# Nanobody substitutions against muconolactone delta-isomerase

The target is muconolactone delta-isomerase: MLFHVKMIVKLPVDMDPGKAFKLKADEKELAQGLMREGKWRRLWRIAGQYANYSVFDVASVQELHDTLMQLPLFPYMEIEVNPLCRHPSSIREDDSWSNLKKAGVRRPINPRHHNYKTRPEP

The starting nanobody, numbered sequentially, is: EVQLVESGGGLVQPGGSLTLSCAASGFDFSDYLFAWYRQAPGKKRELVAGVNIYGRTGYMDSVKGRFTISRDNAKNSVYLQMNSLRAEDTAVYYCAAAAAYDLLDVYWGQGTLVTVSS

The two are predicted to dock like this:
Amino acid sequence: MLFHVKMIVKLPVDMDPGKAFKLKADEKELAQGLMREGKWRRLWRIAGQYANYSVFDVASVQELHDTLMQLPLFPYMEIEVNPLCRHPSSIREDDSWSNLKKAGVRRPINPRHHNYKTRPEP
Amino acid sequence: EVQLVESGGGLVQPGGSLTLSCAASGFDFSDYLFAWYRQAPGKKRELVAGVNIYGRTGYMDSVKGRFTISRDNAKNSVYLQMNSLRAEDTAVYYCAAAAAYDLLDVYWGQGTLVTVSS
């Protein structure tokens, strides 16, 4: 199922810098894991804000909720969720969510697809 | 390309002082908060000190009053002044950076070794 998610992050200005760093580092680790799994499909910065528009591809509303609550920055986020479906006028194959039966054929591609300057892989 | 390059590590006697430096490039330095981490052999990496974009600092309890983190936005550099060094301060020290207002922009340096021994 596809979900459009807006996340606005509001950290206290006076938060301990070490705590702020740890939250951000832990967030990156978890988010990149979700991206490699194909669950966090899209991420864009909202220009001029500590905020993003994201597209999640997960099995259910419950999985989306649980995934968002696990984010280290979740207590500091304002979140808006809009469920999506395929538009009948779309000509792009990637406008649909991943089929659960197709998830087993997800590309066994090396998670090192970061601009090919990282480790190459199949 | 983002780079964090630590320098200033070395061998020092107990009670001595050392200054670590971290030169940063590949991003707008003033938009990033910085931290120093350390990892002793056989231990987990631990936060030592942090500084935010406004210059507010924070320290782990065992280094308070001995270590000072600072940033120089004009030189794109972060420093860790270490005074009254002890054997337990022996570790590899890592510079780390995170974007204040962006998701996932978190970076680590390669580390510099500090050895405190007689």

All structures and binding outcomes here are computed predictions, not measurements.

## Phenylalanine in place of Leu103

What does phenylalanine in place of the binder's Leu103, in CDR3, do to binding? It leaves predicted binding about unchanged, so the starting design remains the incumbent, the best so far. The ring keeps leucine's contacts with target Glu27 and Trp40 but trades Leu43 for Ala31. Neighboring binder residues gain backbone hydrogen bonds and lose some packing, changes that may cancel.

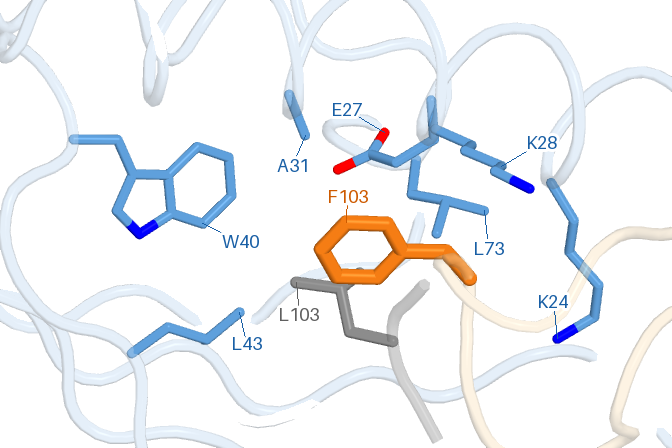
Phenylalanine (orange) in place of Leu103 (gray), with target residues including Glu27, Ala31, Trp40 and Leu43 (blue). These views use one predicted model apiece and draw its polar contacts as dashes; the text goes by what most predictions agree on, which may be fewer bonds.

## Leucine in place of Val106

Does leucine in place of CDR3's Val106 help or hurt? It is predicted to hurt. Valine rests against target Phe21, Lys24, Ala25 and Lys28, and its backbone hydrogen-bonds to Lys28. The new design cannot be placed reliably, perhaps because leucine fits this helix poorly.

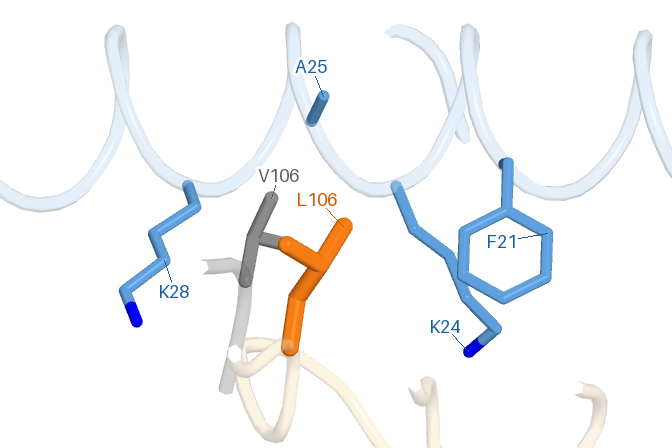
Leucine in place of Val106, with target Phe21, Lys24, Ala25 and Lys28.

## Arginine in place of Asp102

Would arginine in place of CDR3's Asp102 make the binder better? The prediction is yes, and this design becomes the incumbent. Aspartate forms a salt bridge with target Arg45. Arginine still packs there but brings like charges together, while binder Leu103 loses target Leu43. These contacts do not explain the gain.

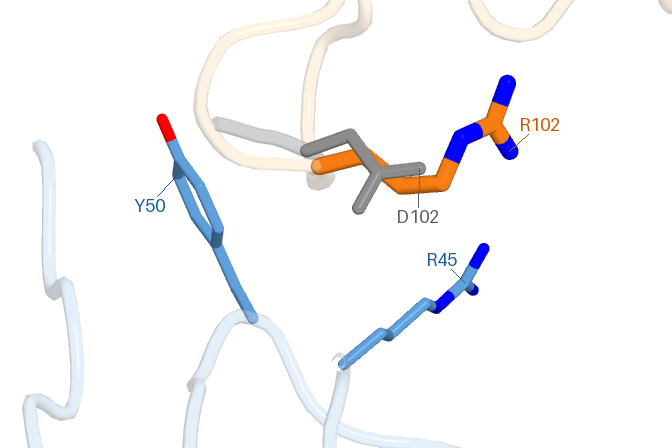
Arginine in place of Asp102, with target Arg45 and Tyr50.

## Methionine in place of Arg56

Is the binder better, worse or equivalent with methionine in place of CDR2's Arg56? It is predicted to be better, and the incumbent now carries Met56 and Arg102. Both side chains lie against target Asp14, and arginine makes no salt bridge there, so an uncharged chain may offer similar packing at a lower cost of shedding water.

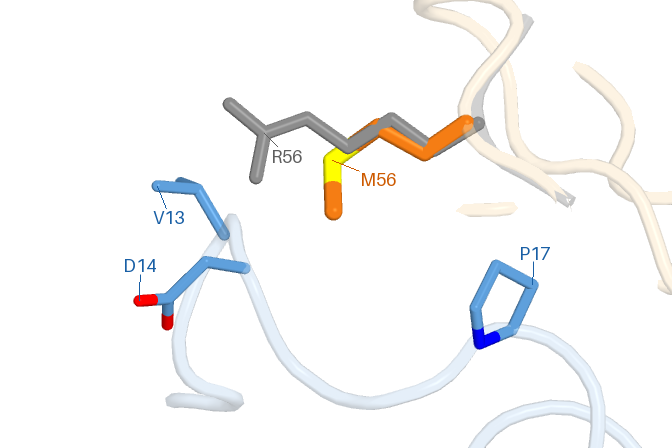
Methionine in place of Arg56, with target Val13, Asp14 and Pro17.

## Aspartate in place of Asn52

Suppose CDR2 has aspartate in place of Asn52: what happens to binding? It is expected to weaken. Both residues touch target Pro17, whose nonpolar ring probably tolerates a neutral amide better than a charge.

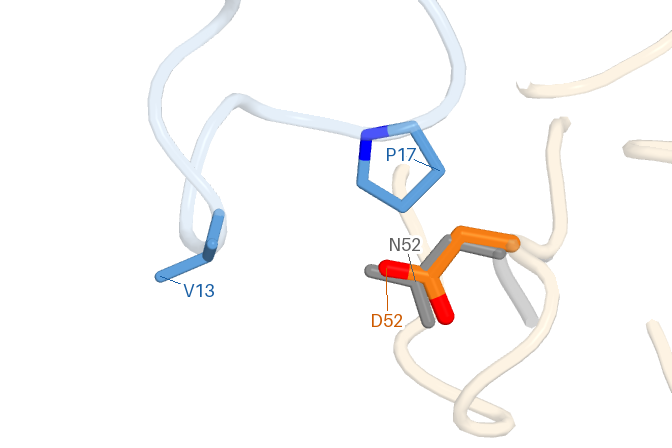
Aspartate in place of binder Asn52, with target Val13 and Pro17.

## Valine in place of Leu103

Does valine in place of Leu103 make the binder stickier? No, it is modeled as less sticky. The shorter side chain gives up target Glu27 and Trp40 for Tyr50 alone, suggesting that reach matters here. A salt bridge between the binder's own Arg45 and target Glu29 also disappears.

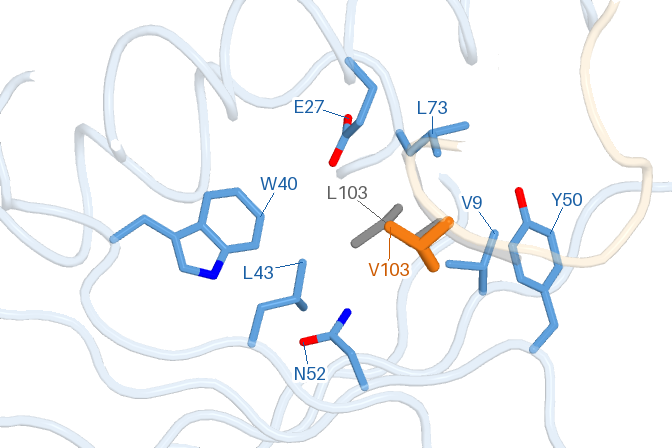
Valine in place of Leu103, with target Glu27, Trp40 and Tyr50.

## Methionine in place of Phe34

How does methionine in place of CDR1's Phe34 affect binding? It impairs predicted binding. Phenylalanine only grazes target Phe21, and methionine makes no lasting contact. Binder Leu33 gains target Ala20, but the bridge to target Glu29 is lost. The ring may mainly support the nanobody's fold.

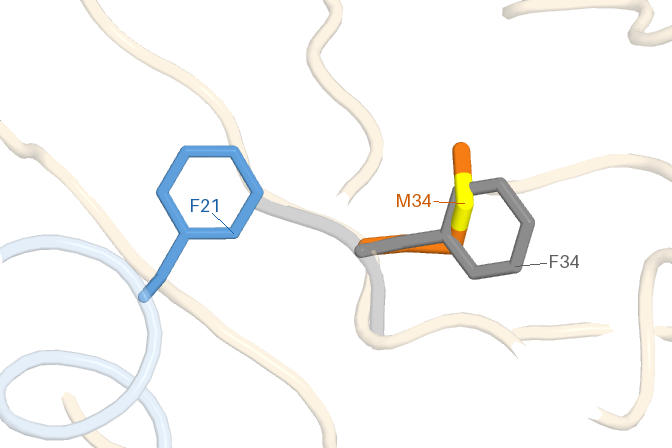
Methionine in place of Phe34, with target Phe21.

## Isoleucine in place of Val106

Does isoleucine in place of Val106 help or hurt the binder? It hurts badly in the prediction. Isoleucine keeps valine's contacts with target Lys24, Ala25 and Lys28, including the hydrogen bond. However, binder Ala98 loses target Lys24 and the bridge to target Glu29 breaks, so the extra bulk may shift the binder.

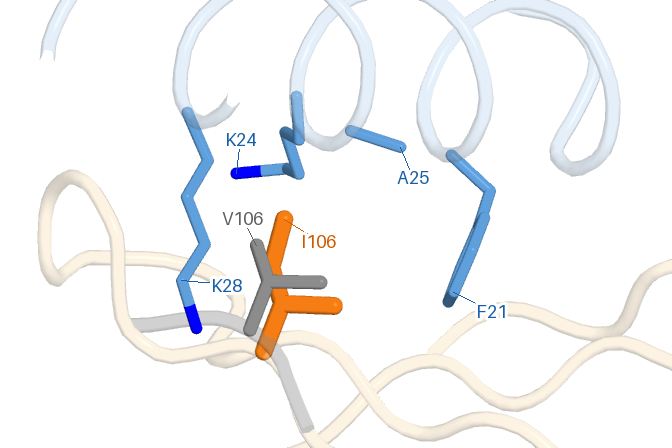
Isoleucine in place of Val106, with target Phe21, Lys24, Ala25 and Lys28.

## Aspartate in place of Leu104

Would aspartate in place of CDR3's Leu104 improve the binder? Probably not; its computed binding looks far worse. Leucine nestles among target Glu27, Lys28, Ala31 and Leu43, whereas the new design finds no dependable position. A short, charged group probably suits neither the nonpolar surface nor nearby Glu27.

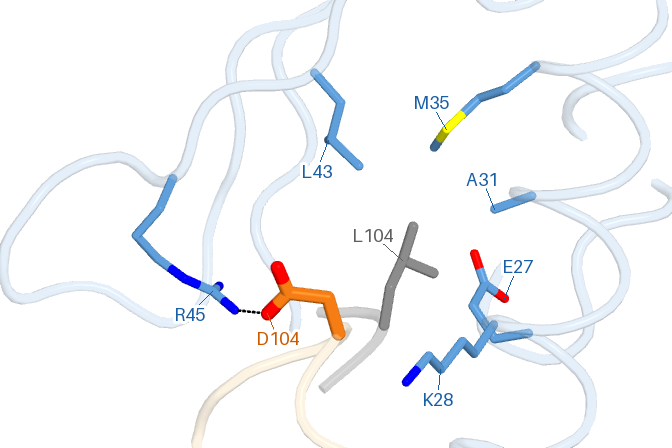
Aspartate in place of Leu104, with target Glu27, Lys28, Ala31 and Leu43.

## Tyrosine in place of Thr57

Does tyrosine in place of CDR2's Thr57 give a better, worse or equivalent binder? A worse one is predicted. Either residue merely brushes target Pro17. The bridge to target Glu29 is lost, but the local contacts offer no explanation.

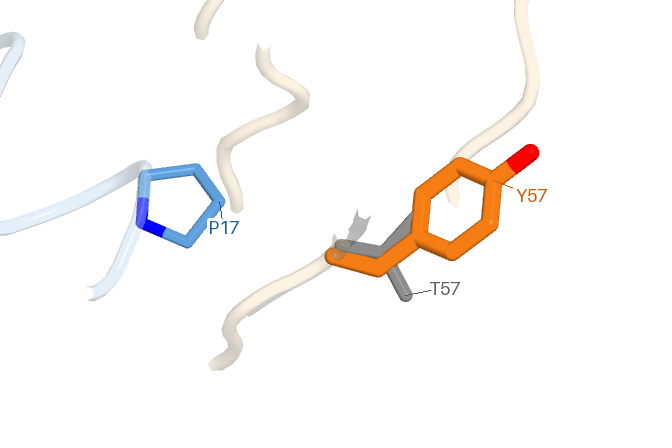
Tyrosine in place of Thr57, with target Pro17.

## Leucine in place of Val106, alongside Met56 and Arg102

Suppose the present incumbent receives leucine in place of Val106: what happens? Predicted binding weakens again. Leucine keeps the backbone hydrogen bond but shifts its packing from target Lys28 to Phe21. Binder Leu104 gains target Met35, and the bridge to target Glu29 goes. As with isoleucine, the larger side chain may displace the loop.

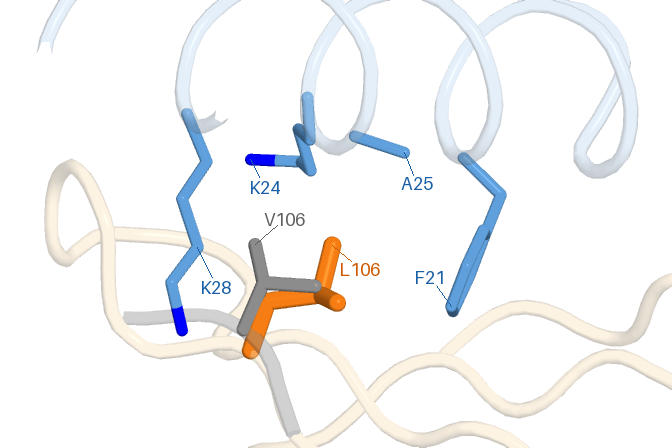
Leucine in place of Val106, with target Phe21, Lys24, Ala25 and Lys28.

## Glutamine in place of Val106

Is the binder stickier with glutamine in place of Val106? No, it is predicted to be far less sticky. No trustworthy arrangement of the complex emerges. A long, polar side chain probably cannot reproduce valine's compact fit against target Ala25 and the flanking lysines.

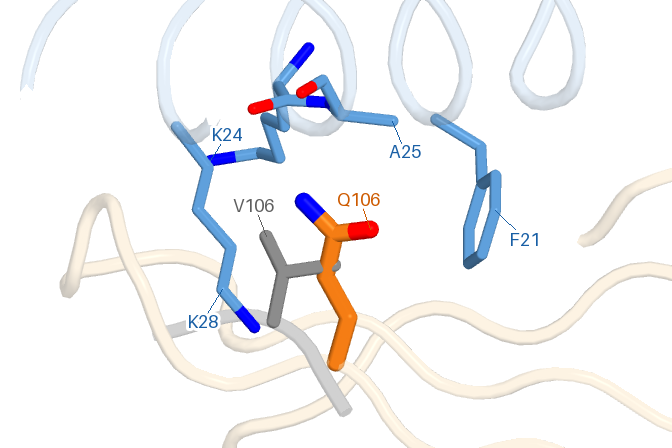
Glutamine in place of Val106, with target Phe21, Lys24, Ala25 and Lys28.

## Phenylalanine in place of Leu103, alongside Met56 and Arg102

What does phenylalanine in place of Leu103 do to the present incumbent? It enhances predicted binding and is carried forward. The ring keeps target Glu27 and Trp40 and adds target Val9, Leu43, Tyr50, Asn52, Leu73 and Met77, apparently filling a largely hydrophobic pocket. The bridge to target Glu29 disappears here too, so its loss alone is a weak explanation for earlier setbacks.

This substitution makes little difference in the starting design. Neighboring Arg102 may help the ring settle, but no design separates its influence from that of Met56.

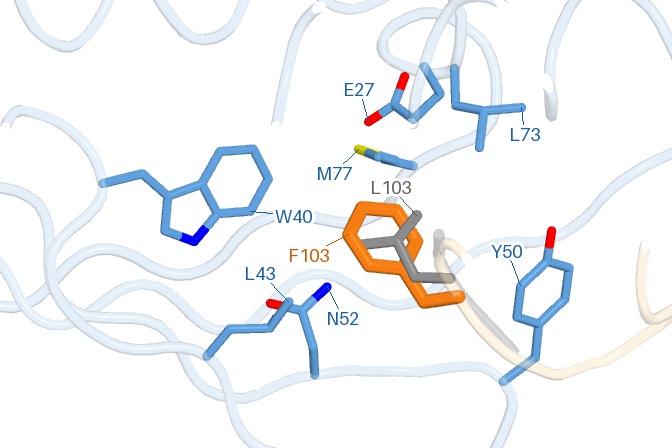
Phenylalanine in place of Leu103, with target Glu27, Trp40, Leu43, Tyr50, Asn52, Leu73 and Met77.

## Aspartate in place of Val106

Does aspartate in place of the binder's Val106 help or hurt? It is expected to hurt greatly. The design has no convincing bound position. Although target Lys24 and Lys28 offer opposite charges, valine probably exploits their hydrocarbon stems, which suit aspartate poorly.

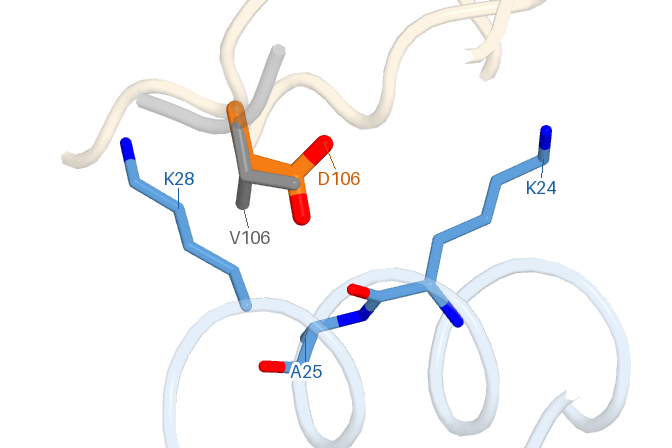
Aspartate in place of Val106, overlaid on the incumbent's pose, with target Lys24, Ala25 and Lys28.

## Valine in place of Tyr54

Would valine in place of CDR2's Tyr54 make a better binder? Probably not; predicted binding looks unchanged, and the incumbent stays. Tyrosine only skims target Val13 and valine makes no consistent contact, so there seems little to lose.

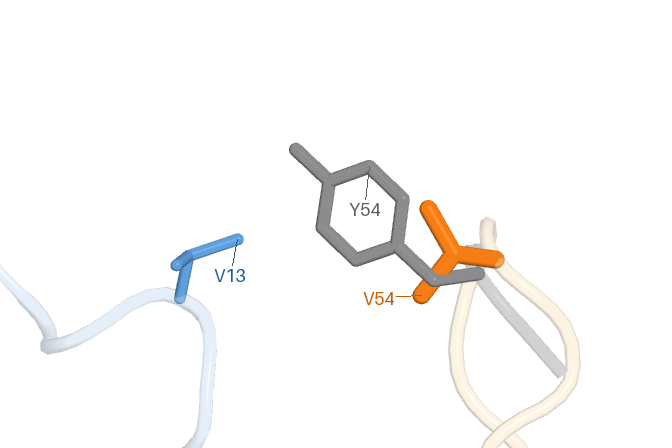
Valine in place of Tyr54, with target Val13.

## Isoleucine in place of Ala96

Is a binder with isoleucine in place of CDR3's Ala96 better, worse or equivalent? It is predicted to be far worse. Alanine sits against target Phe21, as do binder Ala35, Tyr37 and Ala98. The isoleucine design cannot be positioned with confidence, plausibly because it crowds the space that ring needs.

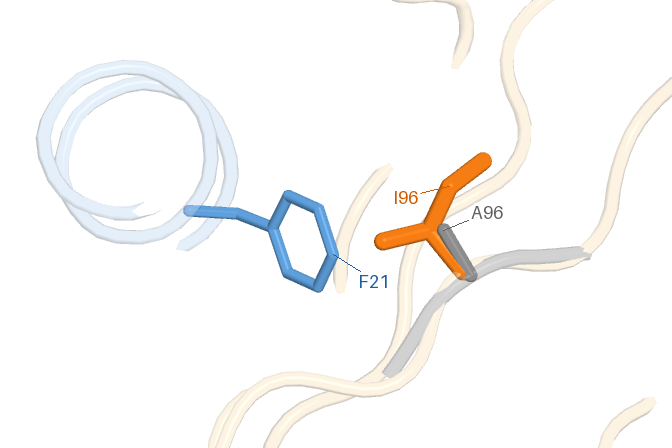
Isoleucine in place of Ala96, overlaid on the incumbent's pose, with target Phe21.

## What the target wants

The best design combines Met56, Arg102 and Phe103: EVQLVESGGGLVQPGGSLTLSCAASGFDFSDYLFAWYRQAPGKKRELVAGVNIYGMTGYMDSVKGRFTISRDNAKNSVYLQMNSLRAEDTAVYYCAAAAAYRFLDVYWGQGTLVTVSS

It is predicted to bind far better than the start, with moderate confidence in the modeled interface.

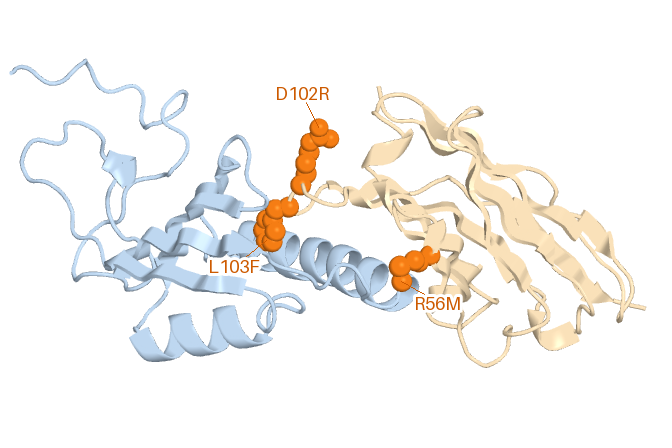
The final complex, with the target pale blue, the binder pale orange, and Met56, Arg102 and Phe103 as orange spheres.

The predictions favor an interface carried by CDR3: phenylalanine at 103 for the pocket around target Trp40, leucine at 104 against target Ala31 and Leu43, and compact valine at 106 along the helix. Small Ala96 leaves room for target Phe21, while the backbones of binder Ala99 and Ala100 hydrogen-bond to target Lys24.

They also favor arginine over aspartate at binder position 102, despite the nearby like charge, along with methionine at 56, neutral asparagine at 52, and keeping Phe34 and Thr57. Position 54 accepts tyrosine or valine. They disfavor added bulk at 96, a shorter side chain at 103, negative charge at 52 or 104, and larger or polar side chains at 106.